Student: The target is the UPF0125 protein PCNPT3_07540 from Alteromonadales.

Target sequence: MSEMIDIEVVYGLPHKQVLLSVSVPEGSSIEQSLHLSGITQHFPQIIISEAKVGIFSRIEKLDYTLKAGDRIEIYRPLTADPKEMRKLRAAKMAQKNK

Starting minibinder: HIRIFYAKNELEVIRAGLKAIKEALREKPSKVPKKVREQAELFFEKVKNGEYTDEVFIMAAGLYLEARAILDQ

Tutor: All the structures and binding outcomes here are computed predictions, not measurements.

Student: Should I expect Q39M with E66K to leave binding intact, or change it?

Tutor: Change it for the worse, the predictions say, so the starting design remains the current lead. In binder helix 2, Q39 hydrogen-bonds to the target's S57, R71 and E73. Methionine loses those bonds and only rests against target F56. In helix 3, E66K trades a salt bridge with target R71 for one with target E8. The lost hydrogen bonds are a plausible cost, but either mutation could be responsible.

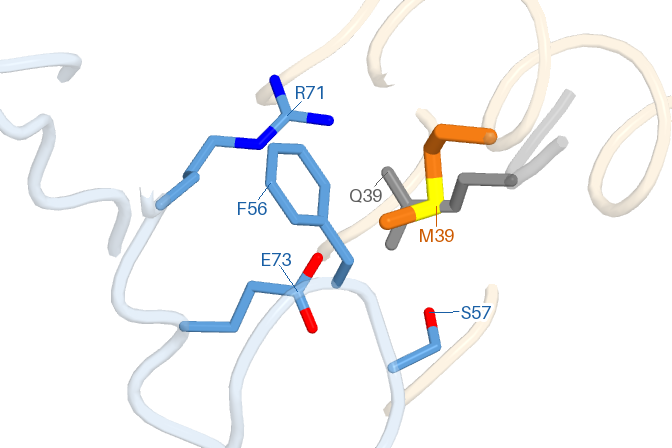
Q39M near target F56, S57, R71 and E73, with the old side chain gray, the new one orange and target residues blue. Only one of the repeated predictions is pictured each time, with dashes for its possible hydrogen bonds; the text counts only contacts that most of the models share.

Student: With V36I, would the binder hold the target more firmly?

Tutor: No, less firmly, as modelled. V36 in helix 2 only grazes target F56, while the larger isoleucine packs against it. That added contact doesn't explain the decline.

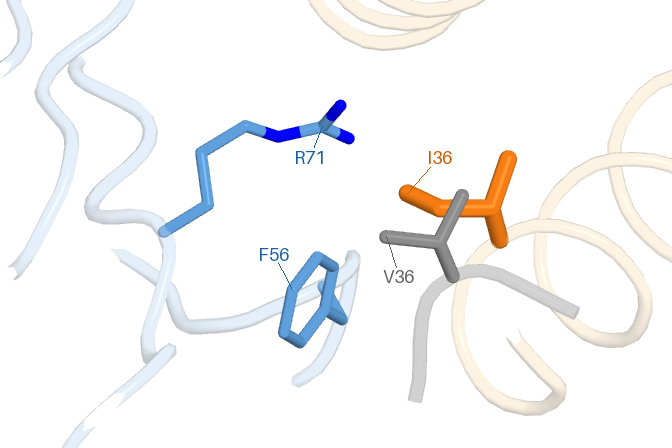
V36I with target F56 and R71.

Student: What is your verdict on A7D: a help, a hindrance, or neither?

Tutor: A predicted hindrance. This loop residue, just after the binder's strand, keeps its backbone hydrogen bond with target H15. However, binder I2 loses its packing against target V18, and binder I4 against target K16 and V18. Aspartate may shift how the strand lies along the target.

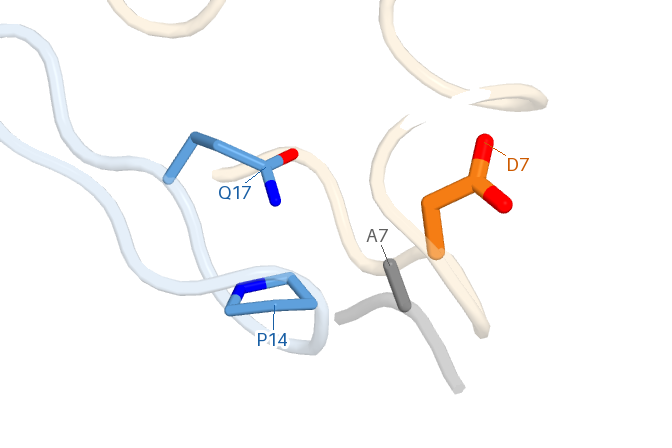
A7D with target P14 and Q17.

Student: Should I expect E66D to change binding?

Tutor: Predicted binding stays about the same, and the current lead stands. The shorter acid keeps the salt bridge to target R71 and still sits near the like charge of target E8, which may be why little changes.

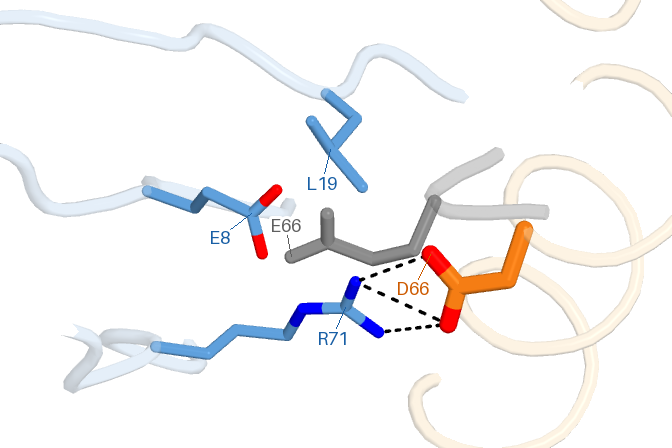
E66D with target E8, L19 and R71.

Student: Would L11E give a firmer hold?

Tutor: Yes, a far firmer one in the prediction, and this variant becomes the current lead. Neither leucine nor glutamate at this helix 1 position touches the target consistently, and the only new contact is binder E66 against target L19. Replacing a greasy side chain with a charged one might favor the binder's fold or placement, but the contacts don't explain so large a gain.

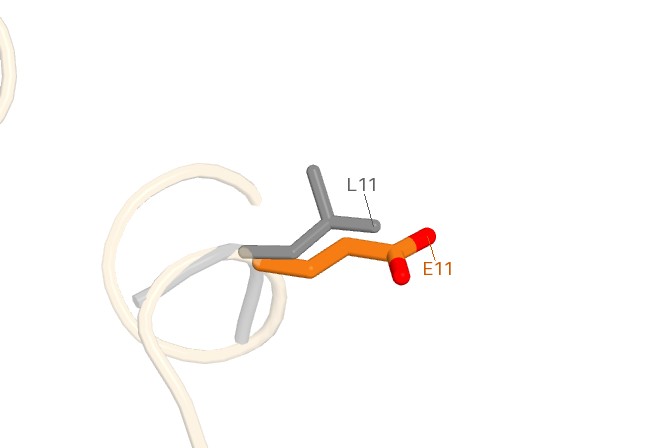
L11E, with the old binder laid onto the new pose and no target residue close enough to draw.

Student: Are K35I, I58H and E66M together a help, a hindrance, or neither?

Tutor: A large predicted hindrance, with no reliable placement of the binder. In the current lead, K35 lies against target F56, E66 pairs with target R71, and I58 in helix 3 nestles among target Y11, E73 and Y75. Polar histidine may fit that site poorly, and methionine cannot form a salt bridge, but the effects can't be separated.

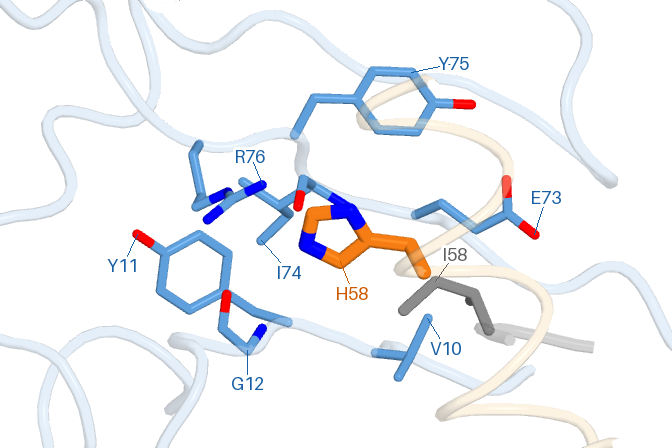
I58H among target residues including Y11, E73 and Y75.

Student: Does N9M leave binding intact, or change it?

Tutor: It changes predicted binding greatly, for the worse. N9, in the loop before helix 1, only brushes target P14 and H15, and methionine brushes P14 alone. Such faint contacts don't account for the drop. Asparagine often supports turns and helix starts, so its role may be to shape the binder.

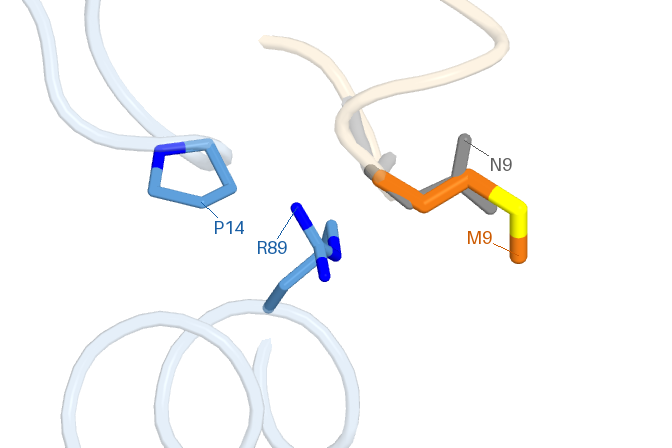
N9M near target P14 and R89, with the old binder laid onto the new pose.

Student: Would a variant with Y6S, E10L and M59K hold on more firmly?

Tutor: No, far less firmly by prediction, and its position on the target becomes uncertain. In the current lead, Y6 on the strand lies against target K16, while E10 in helix 1 touches target P14 and forms a salt bridge with target R76. M59 in helix 3 hardly reaches target S57. Losing the ring, losing the acid or adding a charge at 59 could each contribute.

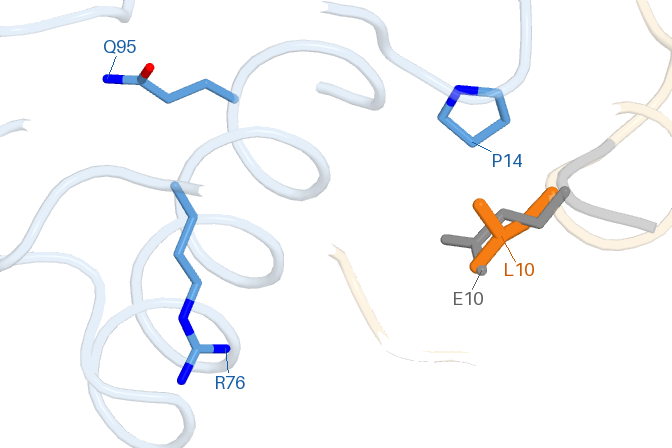
E10L with target P14, R76 and Q95.

Student: How do you judge I2E with E23K?

Tutor: A help to predicted binding, and both join L11E in the current lead. On the binder's strand, I2 packs against target V18, L20 and H42. Glutamate gives up that packing for a hydrogen bond to H42, suggesting that this site accepts a polar partner. Binder position 23, in helix 1, has no lasting target contact before or after, though E23K may still share the credit.

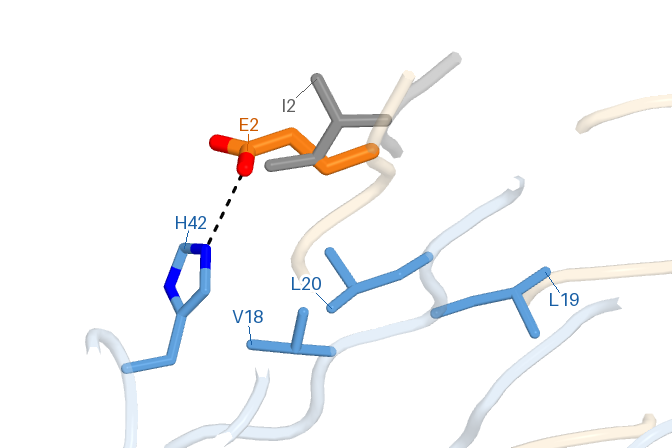
I2E with target V18, L19, L20 and H42.

Student: Should I expect H1P, G17A and E66S to leave binding as it is?

Tutor: Expect a change for the better; all three are carried into the current lead. At the binder's tip, proline keeps the backbone hydrogen bond with target S21. Position 17 makes no steady target contact, though alanine may stabilize helix 1. S66 replaces the salt bridge to target R71 with a hydrogen bond and removes a negative charge beside target E8. Elsewhere, binder E10 and D54 gain contacts with target R89, and binder Y52 with target M93, while E10 loses a salt bridge to target K92. Relief of repulsion is a reasonable guess, but no mutation is isolated.

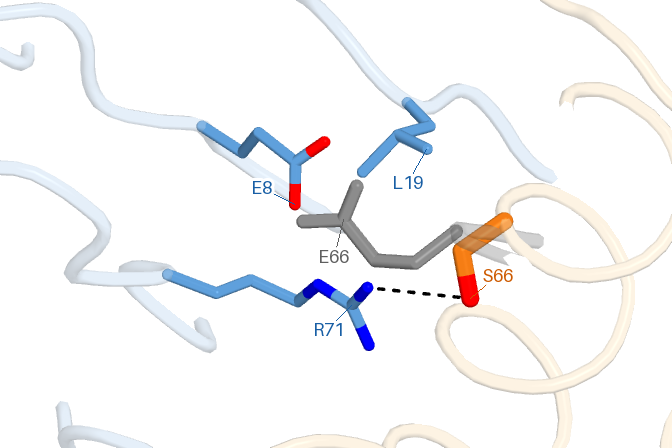
E66S with target E8, L19 and R71.

Student: With Y6D, would the binder grip more firmly?

Tutor: No, the modelled grip is far weaker. Tyrosine lies against target K16, whereas aspartate only skims target H15 and K16, and neighboring binder A7 loses its backbone bond to H15. An acid near lysine sounds attractive, but a ring along lysine's hydrocarbon stem appears to serve better here.

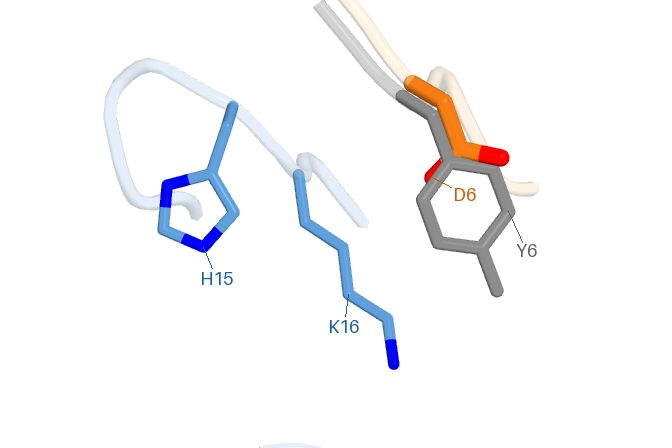
Y6D with target H15 and K16.

Student: Is T53G a help, a hindrance, or neither?

Tutor: Neither, really, in the prediction, so it isn't kept. Threonine in the loop before helix 3 scarcely touches target R89, and glycine has no regular contact. Binder E10 and D54 lose contacts with R89, while D54 gains a salt bridge to target R76, perhaps compensating.

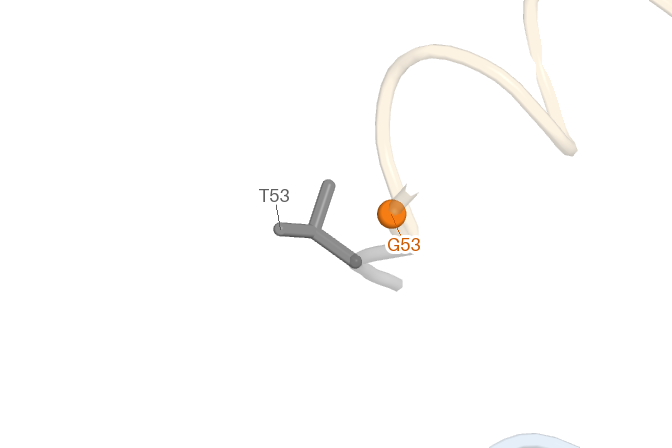
T53G, with no target residue close enough to draw.

Student: Would P1I, F57W and L65W leave binding intact, or change it?

Tutor: Change it much for the worse, as computed. Binder position 1 keeps its backbone bond to target S21. In helix 3, W57 touches the same target residues as phenylalanine: G12, L13, P14 and Q17. L65 spans target Q17, V18 and L19, but tryptophan retains only L19. Binder E10 and D54 also lose their salt bridges to target R89. The bulky rings may seat the helix poorly, though no single mutation can be blamed.

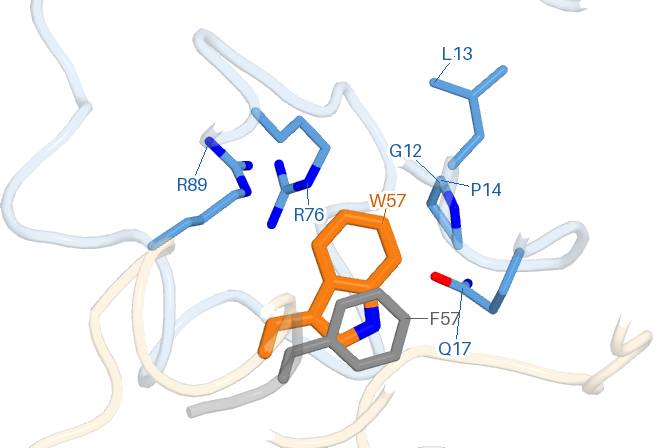
F57W among target residues including G12, L13, P14 and Q17.

Student: Would F5L make the hold firmer?

Tutor: No, it is predicted to be far less firm. This strand position keeps its backbone hydrogen bond with target Q17, and leucine even adds packing against that residue. The contacts offer no explanation for the loss.

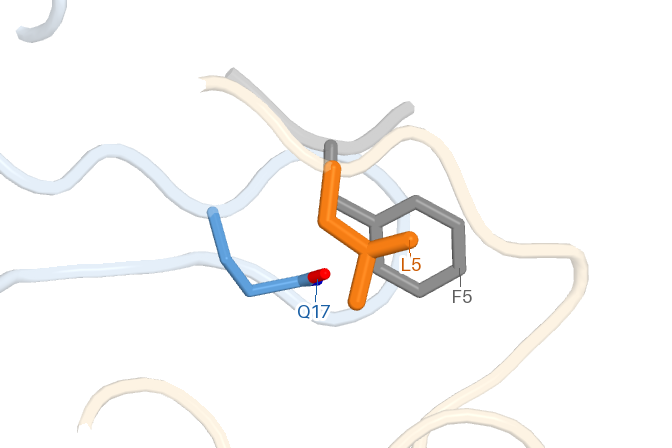
F5L with target Q17.

Student: What is your verdict on E55R?

Tutor: Neither help nor hindrance to predicted binding, and the current lead stays. E55 in helix 3 forms a salt bridge with target K52 and leans on target Y75. Arginine loses the bridge but lies against target S57, I59 and Y75, so broader packing may offset the lost charge pair.

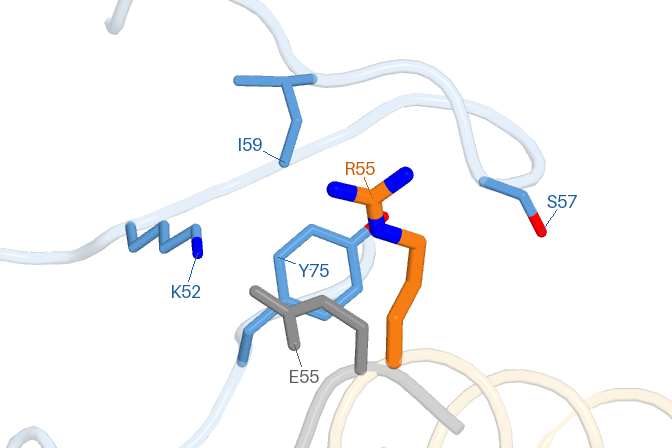
E55R with target K52, S57, I59 and Y75.

Student: Should I expect P1H with D54P to alter binding?

Tutor: Expect it to stay roughly intact; neither mutation is kept. Restoring histidine preserves the backbone bond to target S21. D54, at the start of helix 3, touches target Y75 and pairs with target R89, while proline rests against target R76. Binder E10 switches its salt bridge from R89 to R76, so the two target arginines may be alternative partners.

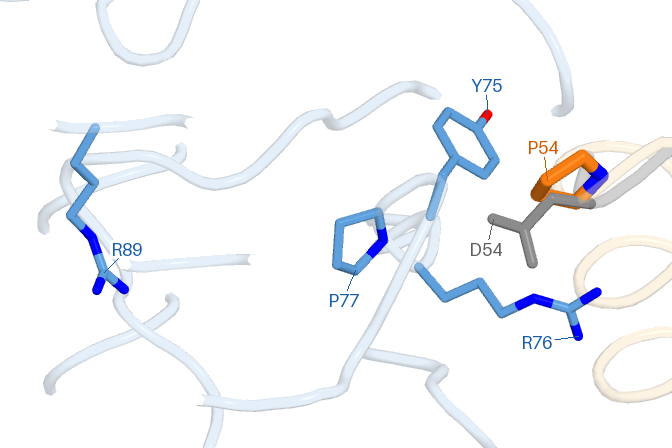
D54P with target Y75, R76, P77 and R89.

Student: With F5S, would the binder hold more firmly?

Tutor: No, about as firmly as before in the prediction, so the current lead stands. Serine keeps the backbone bond to target Q17 and adds another hydrogen bond to it. The ring therefore seems dispensable, and its loss alone can't explain the leucine result. A small polar side chain may suit this spot better than a branched greasy one.

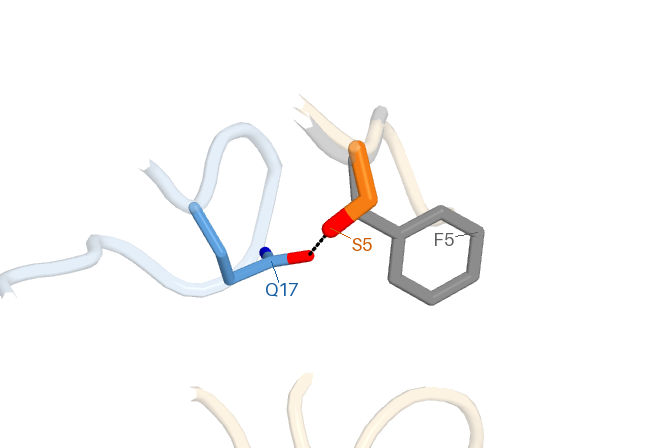
F5S with target Q17.

Student: Which design comes out best overall?

Tutor: The one carrying H1P, I2E, L11E, G17A, E23K and E66S. Its predicted binding is far better than the starting design's, and its interface is modelled with confidence.

Final sequence: PERIFYAKNEEEVIRAALKAIKKALREKPSKVPKKVREQAELFFEKVKNGEYTDEVFIMAAGLYLSARAILDQ

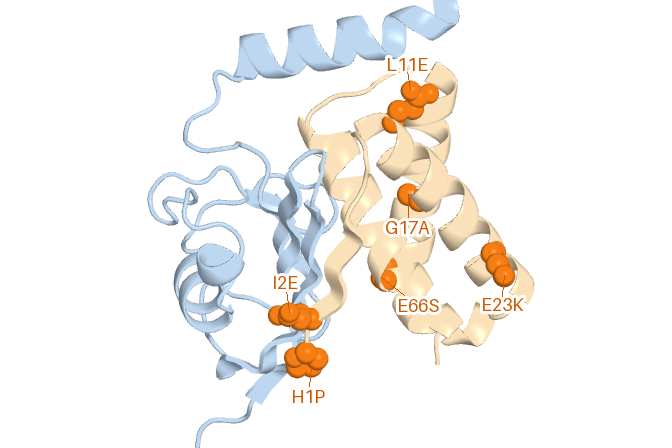
The whole final complex, with the target pale blue, the binder pale orange and side chains that differ from the start as orange spheres.

Student: So what does this target want from a binder?

Tutor: The predictions favor a strand paired with the target's own, with backbone bonds from binder positions 1, 3, 5 and 7 to target S21, L19, Q17 and H15. Side chains still matter along it: Y6 against target K16, I4 against target K16 and V18, alanine over aspartate at 7, and phenylalanine or serine over leucine at 5. Position 2 can be polar, facing target H42.

Beside the strand, the favored design packs hydrophobic side chains from helix 3: F57 against target G12 to P14, I58 against target Y11, E73 and Y75, and L65 along target Q17 to L19. Polar partners surround them, with Q39 bonding to target S57 and E73, a neutral S66 to target R71, and the acid E10 to a target arginine. Support for these particular side chains comes from contacts and combined mutations, so it is less direct. Binder positions 53 to 55 tolerate the substitutions tried.

The predictions also favor glutamate over leucine at binder position 11 and asparagine over methionine at 9, despite little or no target contact. They argue against trading Y6 for an acid, against enlarging V36 to isoleucine and, more tentatively, against putting histidine or tryptophan into the hydrophobic face of helix 3.